The target is ThiS, a small sulfur carrier protein of thiamine biosynthesis, here from the PVC group of bacteria.

Target sequence: MELTVNGENTDYDGEATLAGLVASMDADPERVATMLNDEIVKQEGRAAAALSEGDRVEILSFAGGG

The site spans strands bearing Val32, Ala33, Met35, Glu58 and Leu60, loops that include Asp38, Glu39, Ile40, Phe62 and Ala63, and a helix holding Gln43, Glu44 and Arg46. The binder is a 92-residue miniprotein.

Starting design: NPNVKIVTLEELKELAEERLADVRKRANVKSLELLEVKRISPEVVRVRFRATSRRGRTYELEIEVDADEEGVYVDEQVLAAKFYRAVKRALQ

The two are predicted to dock like this:
Amino acid sequence: MELTVNGENTDYDGEATLAGLVASMDADPERVATMLNDEIVKQEGRAAAALSEGDRVEILSFAGGG
Amino acid sequence: NPNVKIVTLEELKELAEERLADVRKRANVKSLELLEVKRISPEVVRVRFRATSRRGRTYELEIEVDADEEGVYVDEQVLAAKFYRAVKRALQ
């Protein structure tokens, strides 16, 4: 499916959830902030957040970490 | 919830400074400055901050964080997202 991820067009063929997308990006799921279509999605809600064609996703990684 | 921490107002200030630094890079703004962290009711803490765009325009923005008598409930992922969303909306 075609998504806009961090402002760039992305052809995504993995699991159609926000959790699946985050995992595909080699990102630590505990160290990112996520929004789907301008709405904040908490870590525990990402597996239930279904992706659709043309969705806009923002994934922000924390610098430095813990 | 393992992502939620119960913190003091001073701890929230430190976390907000860190998350604003991360958000500044992604939001592509000149600066993000923490202005005030204040408990405004028994259940709500307000975080005020200033965004300065690359063109020099300034915006005073705020977000809210849940609290009770135990302390302030912070999910750092949500905190960063709230800051970022407020900046994006202001810059539209």
């Amino acid at each position: 499916m075609e998504l806009t991820v961090n402002g760039e067009n992305t052809d995504y063929d993995g699991e159609a959830t926000l959790a699946g997308l985050v995992a595909s990006m080699d990102a630590d799921p505990e160290r990112v902030a996520t929004m789907l279509n301008d709405e904040i999605v908490k870590q525990e809600g990402r597996a239930a957040a279904a992706l659709s064609e043309g969705d806009r996703v923002e994934i922000l990684s924390f610098a430095g970490g813990g | 919830n393992p992502n939620v921490k119960i913190v003091t107002l001073e701890e929230l200030k430190e976390l907000a400074e860190e998350r604003l630094a991360d958000v500044r890079k992604r939001a592509n703004v000149k600066s993000l400055e923490l202005l005030e962290v204040k408990r405004i009711s028994p259940e709500v803490v307000r975080v005020r901050f200033r965004a300065t765009s690359r063109r020099g325009r300034t915006y005073e923005l705020e977000i809210e964080v849940d609290a009770d008598e135990e302390g302030v409930y912070v999910d750092e992922q949500v905190l960063a997202a709230k800051f970022y969303r407020a900046v994006k909306r202001a810059l539209q």

All structures and binding effects described here are predicted by computer, not measured in a laboratory. Each variant is built from the best design so far and compared with it.

## Position 30

What does K30R do in the binder's second strand? It is predicted to be neutral. Neither lysine nor arginine keeps in touch with the target, and the charge is the same. The starting design stays.

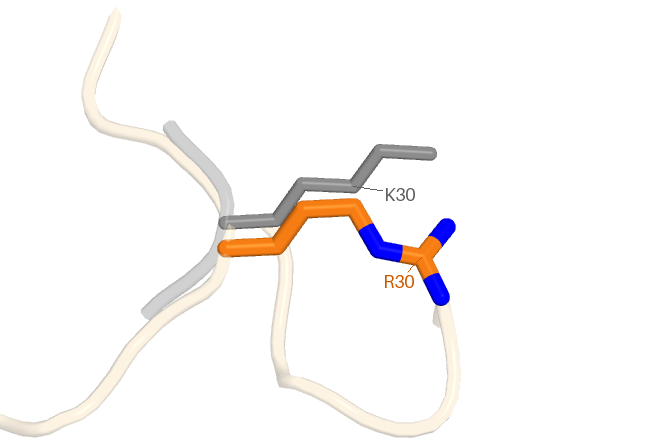
K30R has no target residue near enough to draw; close-ups show old side chains in gray, new ones in orange and the target in blue. In every panel, a dashed line is a polar contact in that particular model; the description keeps to bonds found in a majority of the models.

## Position 78

How does V78I fare in the second helix? The variant is a poorer predicted binder and is dropped. Both side chains rest against the target's Lys42, so the extra carbon finds no new partner. A potentially repulsive approach between binder Asp75 and target Glu44 also disappears, leaving the loss unexplained by the contacts.

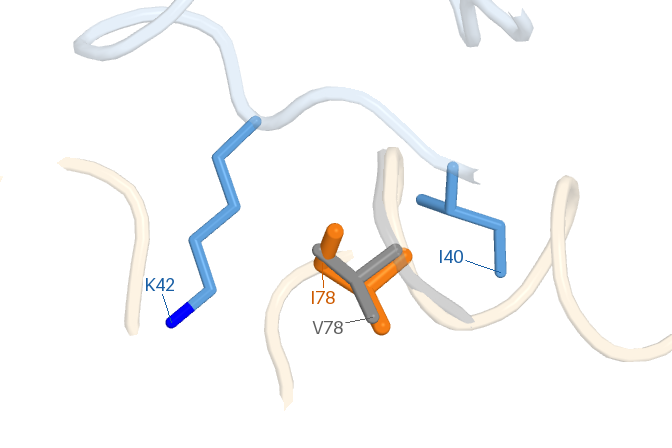
V78I beside target residues Ile40 and Lys42.

## Position 89

What about R89M, farther along that helix? Predicted binding is reduced, so Arg89 stays. Arginine only grazes the target's Asp38, and methionine makes no lasting contact. Binder Arg85 also loses its salt bridge to target Glu39. Positive charge may help near this acidic loop even without close contact.

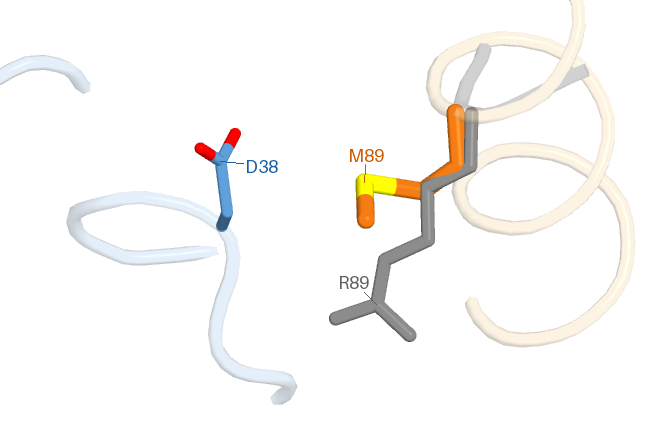
R89M beside the target's Asp38.

## Position 17

Does reversing a charge with E17R matter? Predicted binding is essentially unchanged, and Glu17 stays. Neither residue engages the target from this spot in the first helix. Binder Arg26 loses a hydrogen bond to the backbone of target Ile59, at no evident cost.

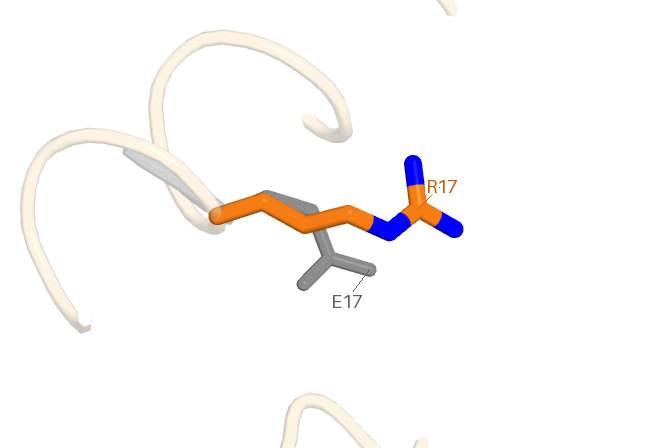
E17R, with no target residue close enough to show.

## Position 3

What happens with N3G in the binder's opening loop? The result is a predicted loss, and Asn3 remains. Its hydrogen bond to the target's Gln43 disappears, as does the bridge from binder Arg85 to target Glu39. Glycine has no side chain to offer and may also loosen the loop.

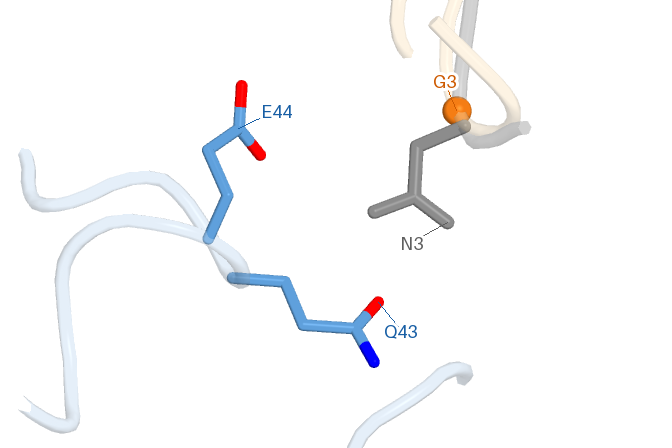
N3G near target residues Gln43 and Glu44.

## Position 22

How does the first helix take D22F? The replacement is predicted to be strongly deleterious and is discarded. Asp22 lies against the target's Phe62 and Ala63 and hydrogen-bonds to the Ala63 backbone. Phenylalanine touches Leu60, Ser61 and Phe62, but its side chain cannot make that bond.

The second helix gains some contacts, yet binder Gln77 loses target Gln43 and binder Lys88 loses target Asp38. The ring probably shifts the fit at the expense of polar interactions.

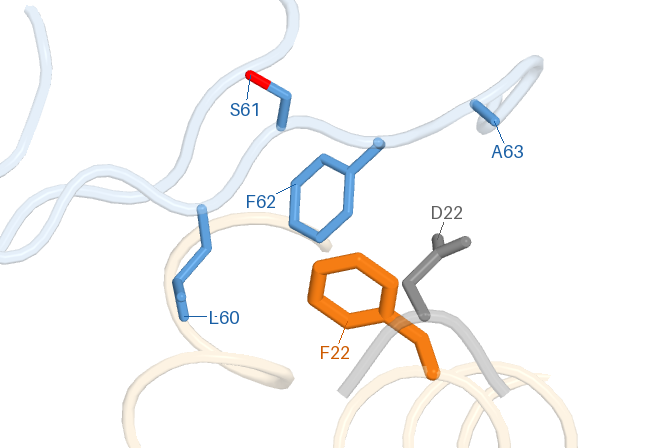
D22F with target residues Leu60, Ser61, Phe62 and Ala63.

## Positions 85 and 89

What comes of R85G/R89M? Predicted binding falls sharply, with no reliable placement on the target, and the pair is rejected. Arg85 had lain across the target's Met35 and Ile40 while pairing with Glu39. Since R89M alone costs less, R85G probably adds to the damage: glycine removes both charge and nonpolar surface, and tends to destabilize helices.

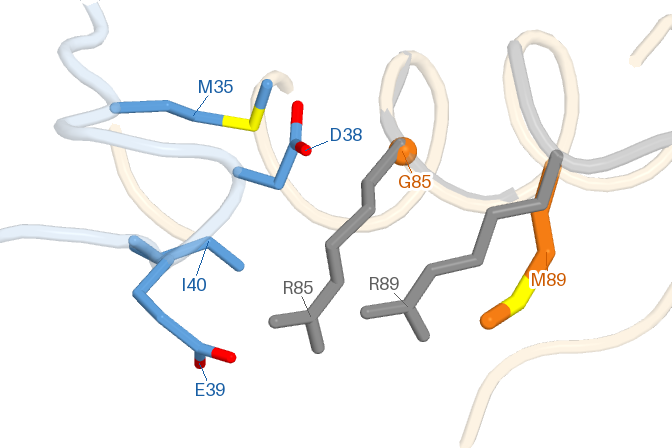
R85G/R89M overlaid on the earlier design's pose, with target residues Met35, Asp38, Glu39 and Ile40.

## Position 88

Does K88R make a difference in the second helix? It is predicted to be neutral, so Lys88 stays. Lysine forms salt bridges with the target's Asp38 and Glu58, whereas arginine keeps only Glu58. Binder Arg26 and Arg85 also give up their links to target Ile59 and Glu39, suggesting some slack in these polar pairings.

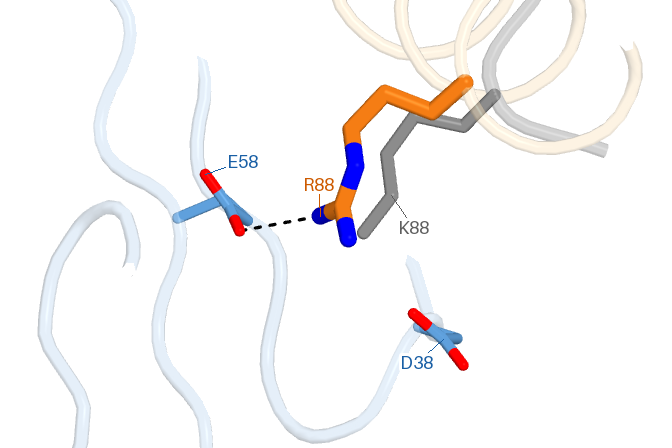
K88R with target residues Asp38 and Glu58.

## Positions 22 and 77

What follows from D22W/Q77H? The pair brings a large predicted loss and is set aside. Tryptophan touches the target's Leu60 and Phe62 but gives up the bond to Ala63. In the second helix, Gln77 hydrogen-bonds to the backbone of target Pro29 and Glu30 and to Gln43 and Arg46. Histidine makes none of these bonds, instead lying against Arg31, Val32, Ala33 and Phe62. Either replacement could be responsible.

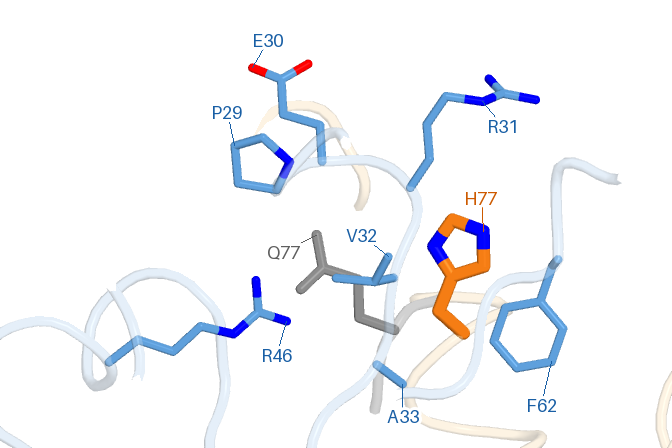
Q77H among target residues Pro29 to Ala33, Arg46 and Phe62.

## Positions 76 and 85

How does E76K/R85Y perform? It is a much poorer predicted binder, with no dependable bound arrangement, and is not kept. Glu76 had rested against the target's Phe62, and lysine reverses its charge. Tyrosine cannot reproduce Arg85's salt bridge to target Glu39. Their effects cannot be separated here.

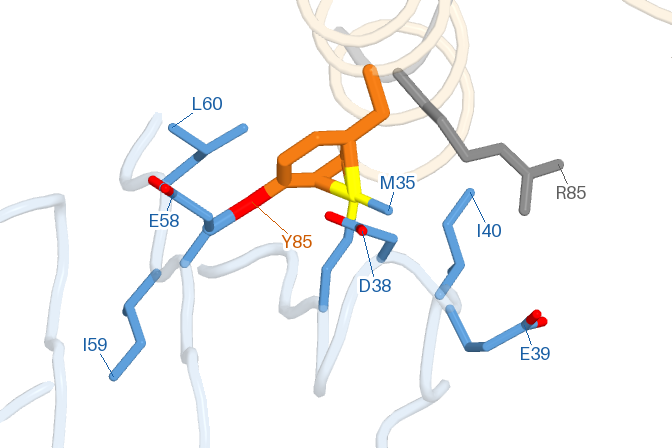
R85Y with target residues Met35, Asp38 to Ile40 and Glu58 to Leu60.

## Positions 26 and 88

What is the effect of R26L/K88R? Predicted binding is reduced, and the starting design stands. From the first helix, Arg26 hydrogen-bonds to the target's Asn6 and Ile59, pairs with Glu58 and touches Leu60. Leucine retains only Leu60, while binder Arg88 now just brushes Glu58. K88R alone is predicted to be neutral, so the cost may come from R26L or from weakening both links to Glu58 together.

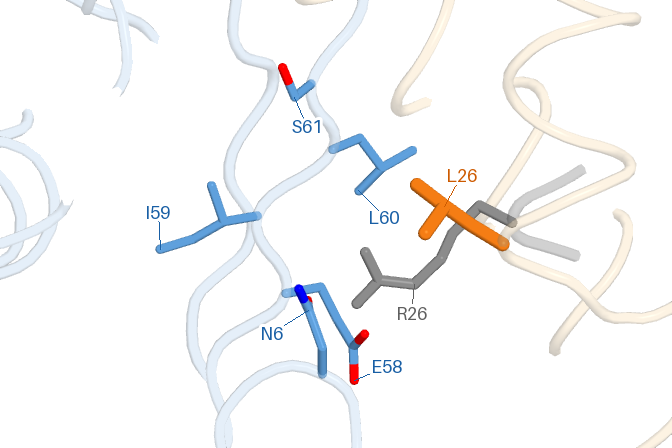
R26L with target residues Asn6 and Glu58 to Ser61.

## Position 25

What does K25R do in the first helix? It is predicted to be beneficial, and the variant becomes the best design so far. Lysine scarcely reaches the target's Ala63, while arginine settles against it and hydrogen-bonds to the Ser61 backbone. Its longer reach and broad, hydrogen-donating tip probably suit this exposed backbone, even though binder Arg26 loses its bond to target Ile59.

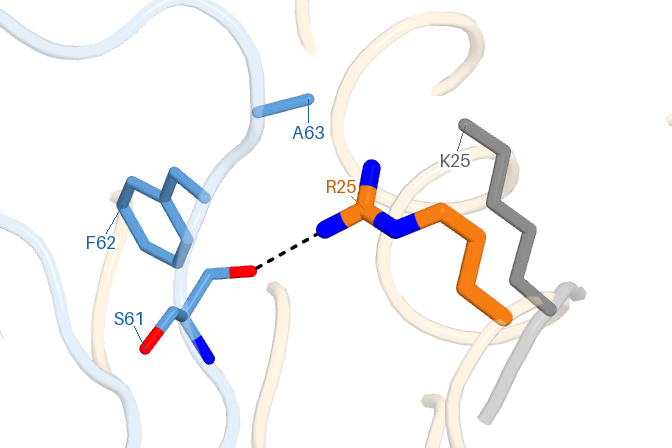
K25R beside target residues Ser61, Phe62 and Ala63.

## Position 1

And N1S, at the very start of the chain? This gives a predicted gain and is carried forward with K25R. Asparagine and serine both hydrogen-bond to the target's Glu44, so the contacts do not reveal why serine does better.

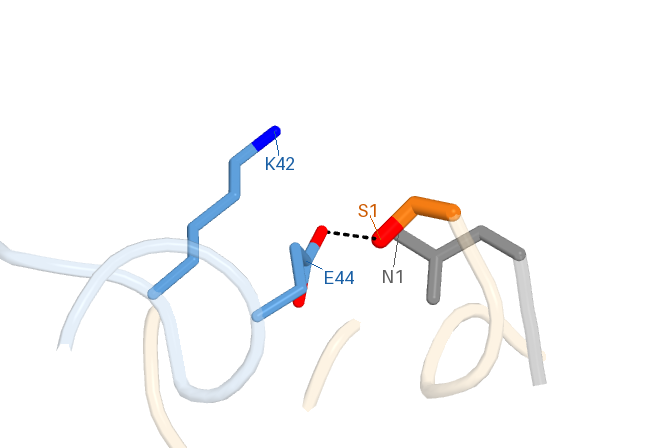
N1S near target residues Lys42 and Glu44.

## Position 66

How does the fourth strand respond to D66P? The replacement is predicted to be severely deleterious, leaving the binder's placement uncertain, and is discarded. Asp66 has no persistent contact with the target. Proline lacks the backbone hydrogen used in strand pairing, so the likely problem is the binder's own fold.

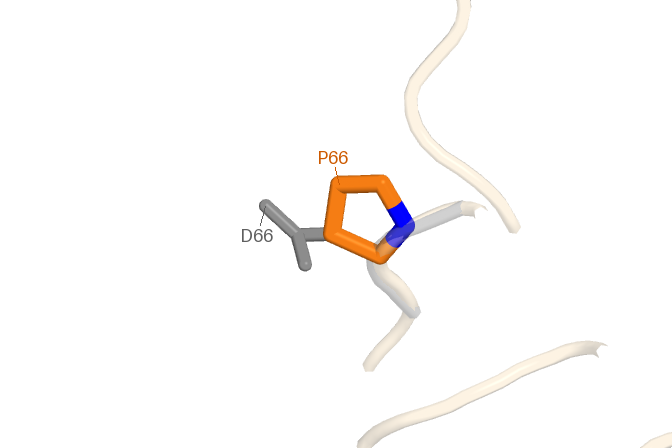
D66P overlaid on the earlier design's pose, with no target residue near enough to draw.

## Positions 22 and 82

What happens with D22A/K82R? Predicted binding is greatly reduced, and neither replacement is kept. Alanine loses the bond to the target's Ala63 and only skims Ser61 and Phe62. In the second helix, Arg82 hardly meets target Ile40, which lysine had rested against. Binder Ser1 and Gln77 also lose bonds to target Glu44 and Pro29. The result echoes D22F, though K82R may contribute.

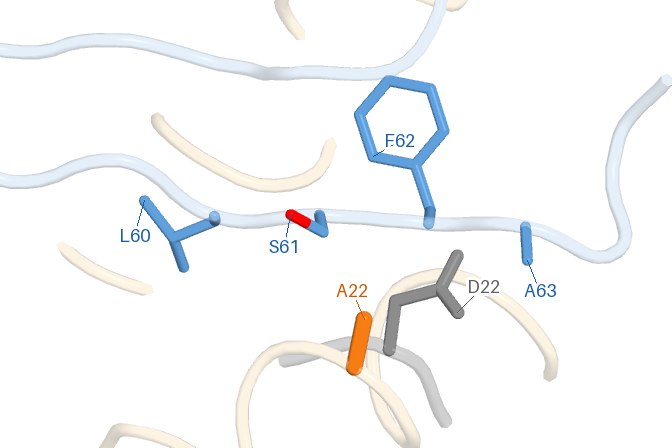
D22A with target residues Leu60, Ser61, Phe62 and Ala63.

## Positions 26 and 80

What does R26L/A80V bring? The variant is a better predicted binder and becomes the best design so far, retaining N1S and K25R. Leucine again keeps the target's Leu60 while giving up Asn6 and Glu58. In the second helix, Ala80 touches target Phe62, and the larger valine reaches Ala33 as well. Binder Ala81 gains target Met35, and binder Arg85 bonds to the backbone of target Asp38.

Fuller nonpolar packing may outweigh the lost polar contacts. Given the earlier result for R26L/K88R, valine is a plausible source of the gain, but it is never tested alone and the background differs.

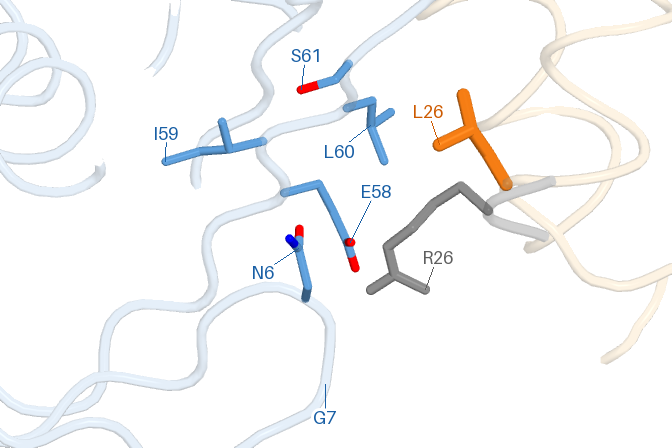
R26L with target residues Asn6, Gly7 and Glu58 to Ser61.

## Position 77

What does Q77H do by itself? It produces a large predicted loss, so Gln77 stays. Histidine keeps the bond to the target's Glu30 backbone and touches Val32, Ala33 and Phe62, but loses Pro29, Gln43 and Arg46. Binder Asn3 and Asp22 also lose their hydrogen bonds to the target. Glutamine's flexible amide, both donor and acceptor, seems to satisfy this polar cluster in a way the ring cannot.

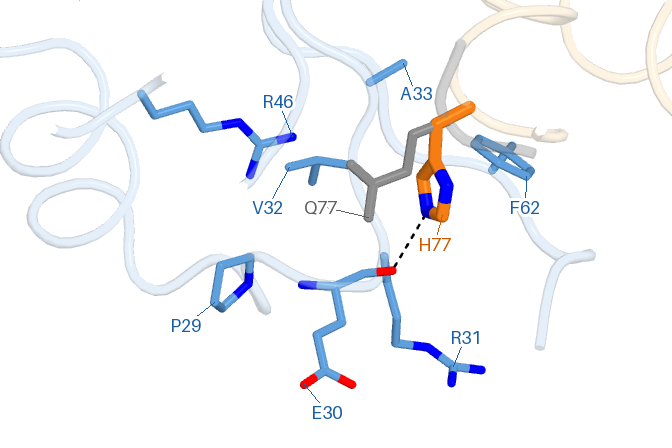
Q77H with target residues Pro29 to Ala33, Arg46 and Phe62.

## Positions 22 and 81

How does D22E/A81P fare? The pair is predicted to be strongly deleterious and is dropped. Glutamate preserves the contacts with the target's Phe62 and Ala63, and proline adds Ala33 to alanine's Met35 and Ile40. However, binder Asn3, Arg19 and Leu26 lose target Gln43, Phe62 and Leu60, respectively. Proline may distort the second helix, although the longer glutamate cannot be ruled out.

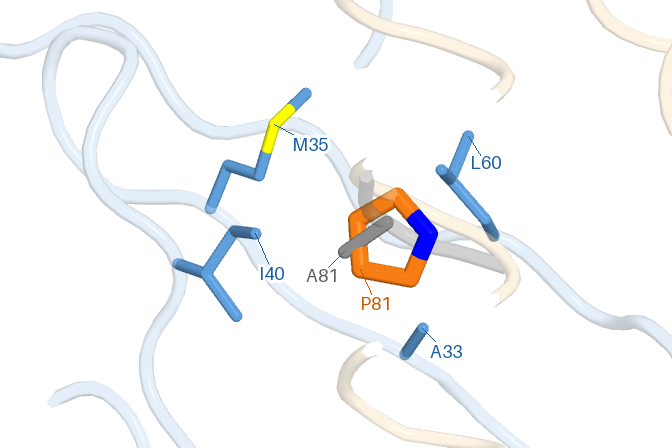
A81P with target residues Ala33, Met35, Ile40 and Leu60.

## What the predictions favor

The best design overall carries N1S/K25R/R26L/A80V. It is a much better predicted binder than the starting design, with a confidently modelled interface.

Final design: SPNVKIVTLEELKELAEERLADVRRLANVKSLELLEVKRISPEVVRVRFRATSRRGRTYELEIEVDADEEGVYVDEQVLVAKFYRAVKRALQ

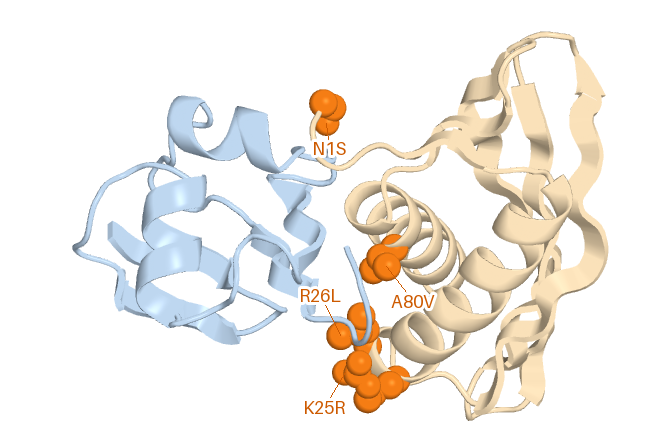
The final complex, with the target in pale blue, the binder in pale orange and the changed side chains as orange spheres.

The predictions favor an intact helix laid across the target's nonpolar patch. Binder Val80 and Ala81 supply compact side chains against target Ala33, Met35, Ile40 and Phe62, while binder Tyr84 covers target Met35 and Leu60 and hydrogen-bonds to Glu58. Binder Leu26 also meets target Leu60, and binder Arg19 and Glu76 flank target Phe62. At binder position 78, valine is preferred to isoleucine.

Around that patch, they favor well-matched polar groups: Gln77 for the target's Pro29, Glu30, Gln43 and Arg46, Asp22 for its Ala63 backbone, Asn3 for its Gln43 and Ser1 for its Glu44. Long, positive side chains at binder positions 85 and 89 appear to suit the target's acidic loop, and position 88 tolerates lysine or arginine. Arginine is favored at 25, although its contacts do not persist in the final model.

The choices to avoid are an aromatic ring at binder position 22, histidine at 77, glycine at 3, proline in the fourth strand and probably proline or glycine within the binding helix. Added contact is not enough to improve predicted binding when it displaces the surrounding hydrogen bonds.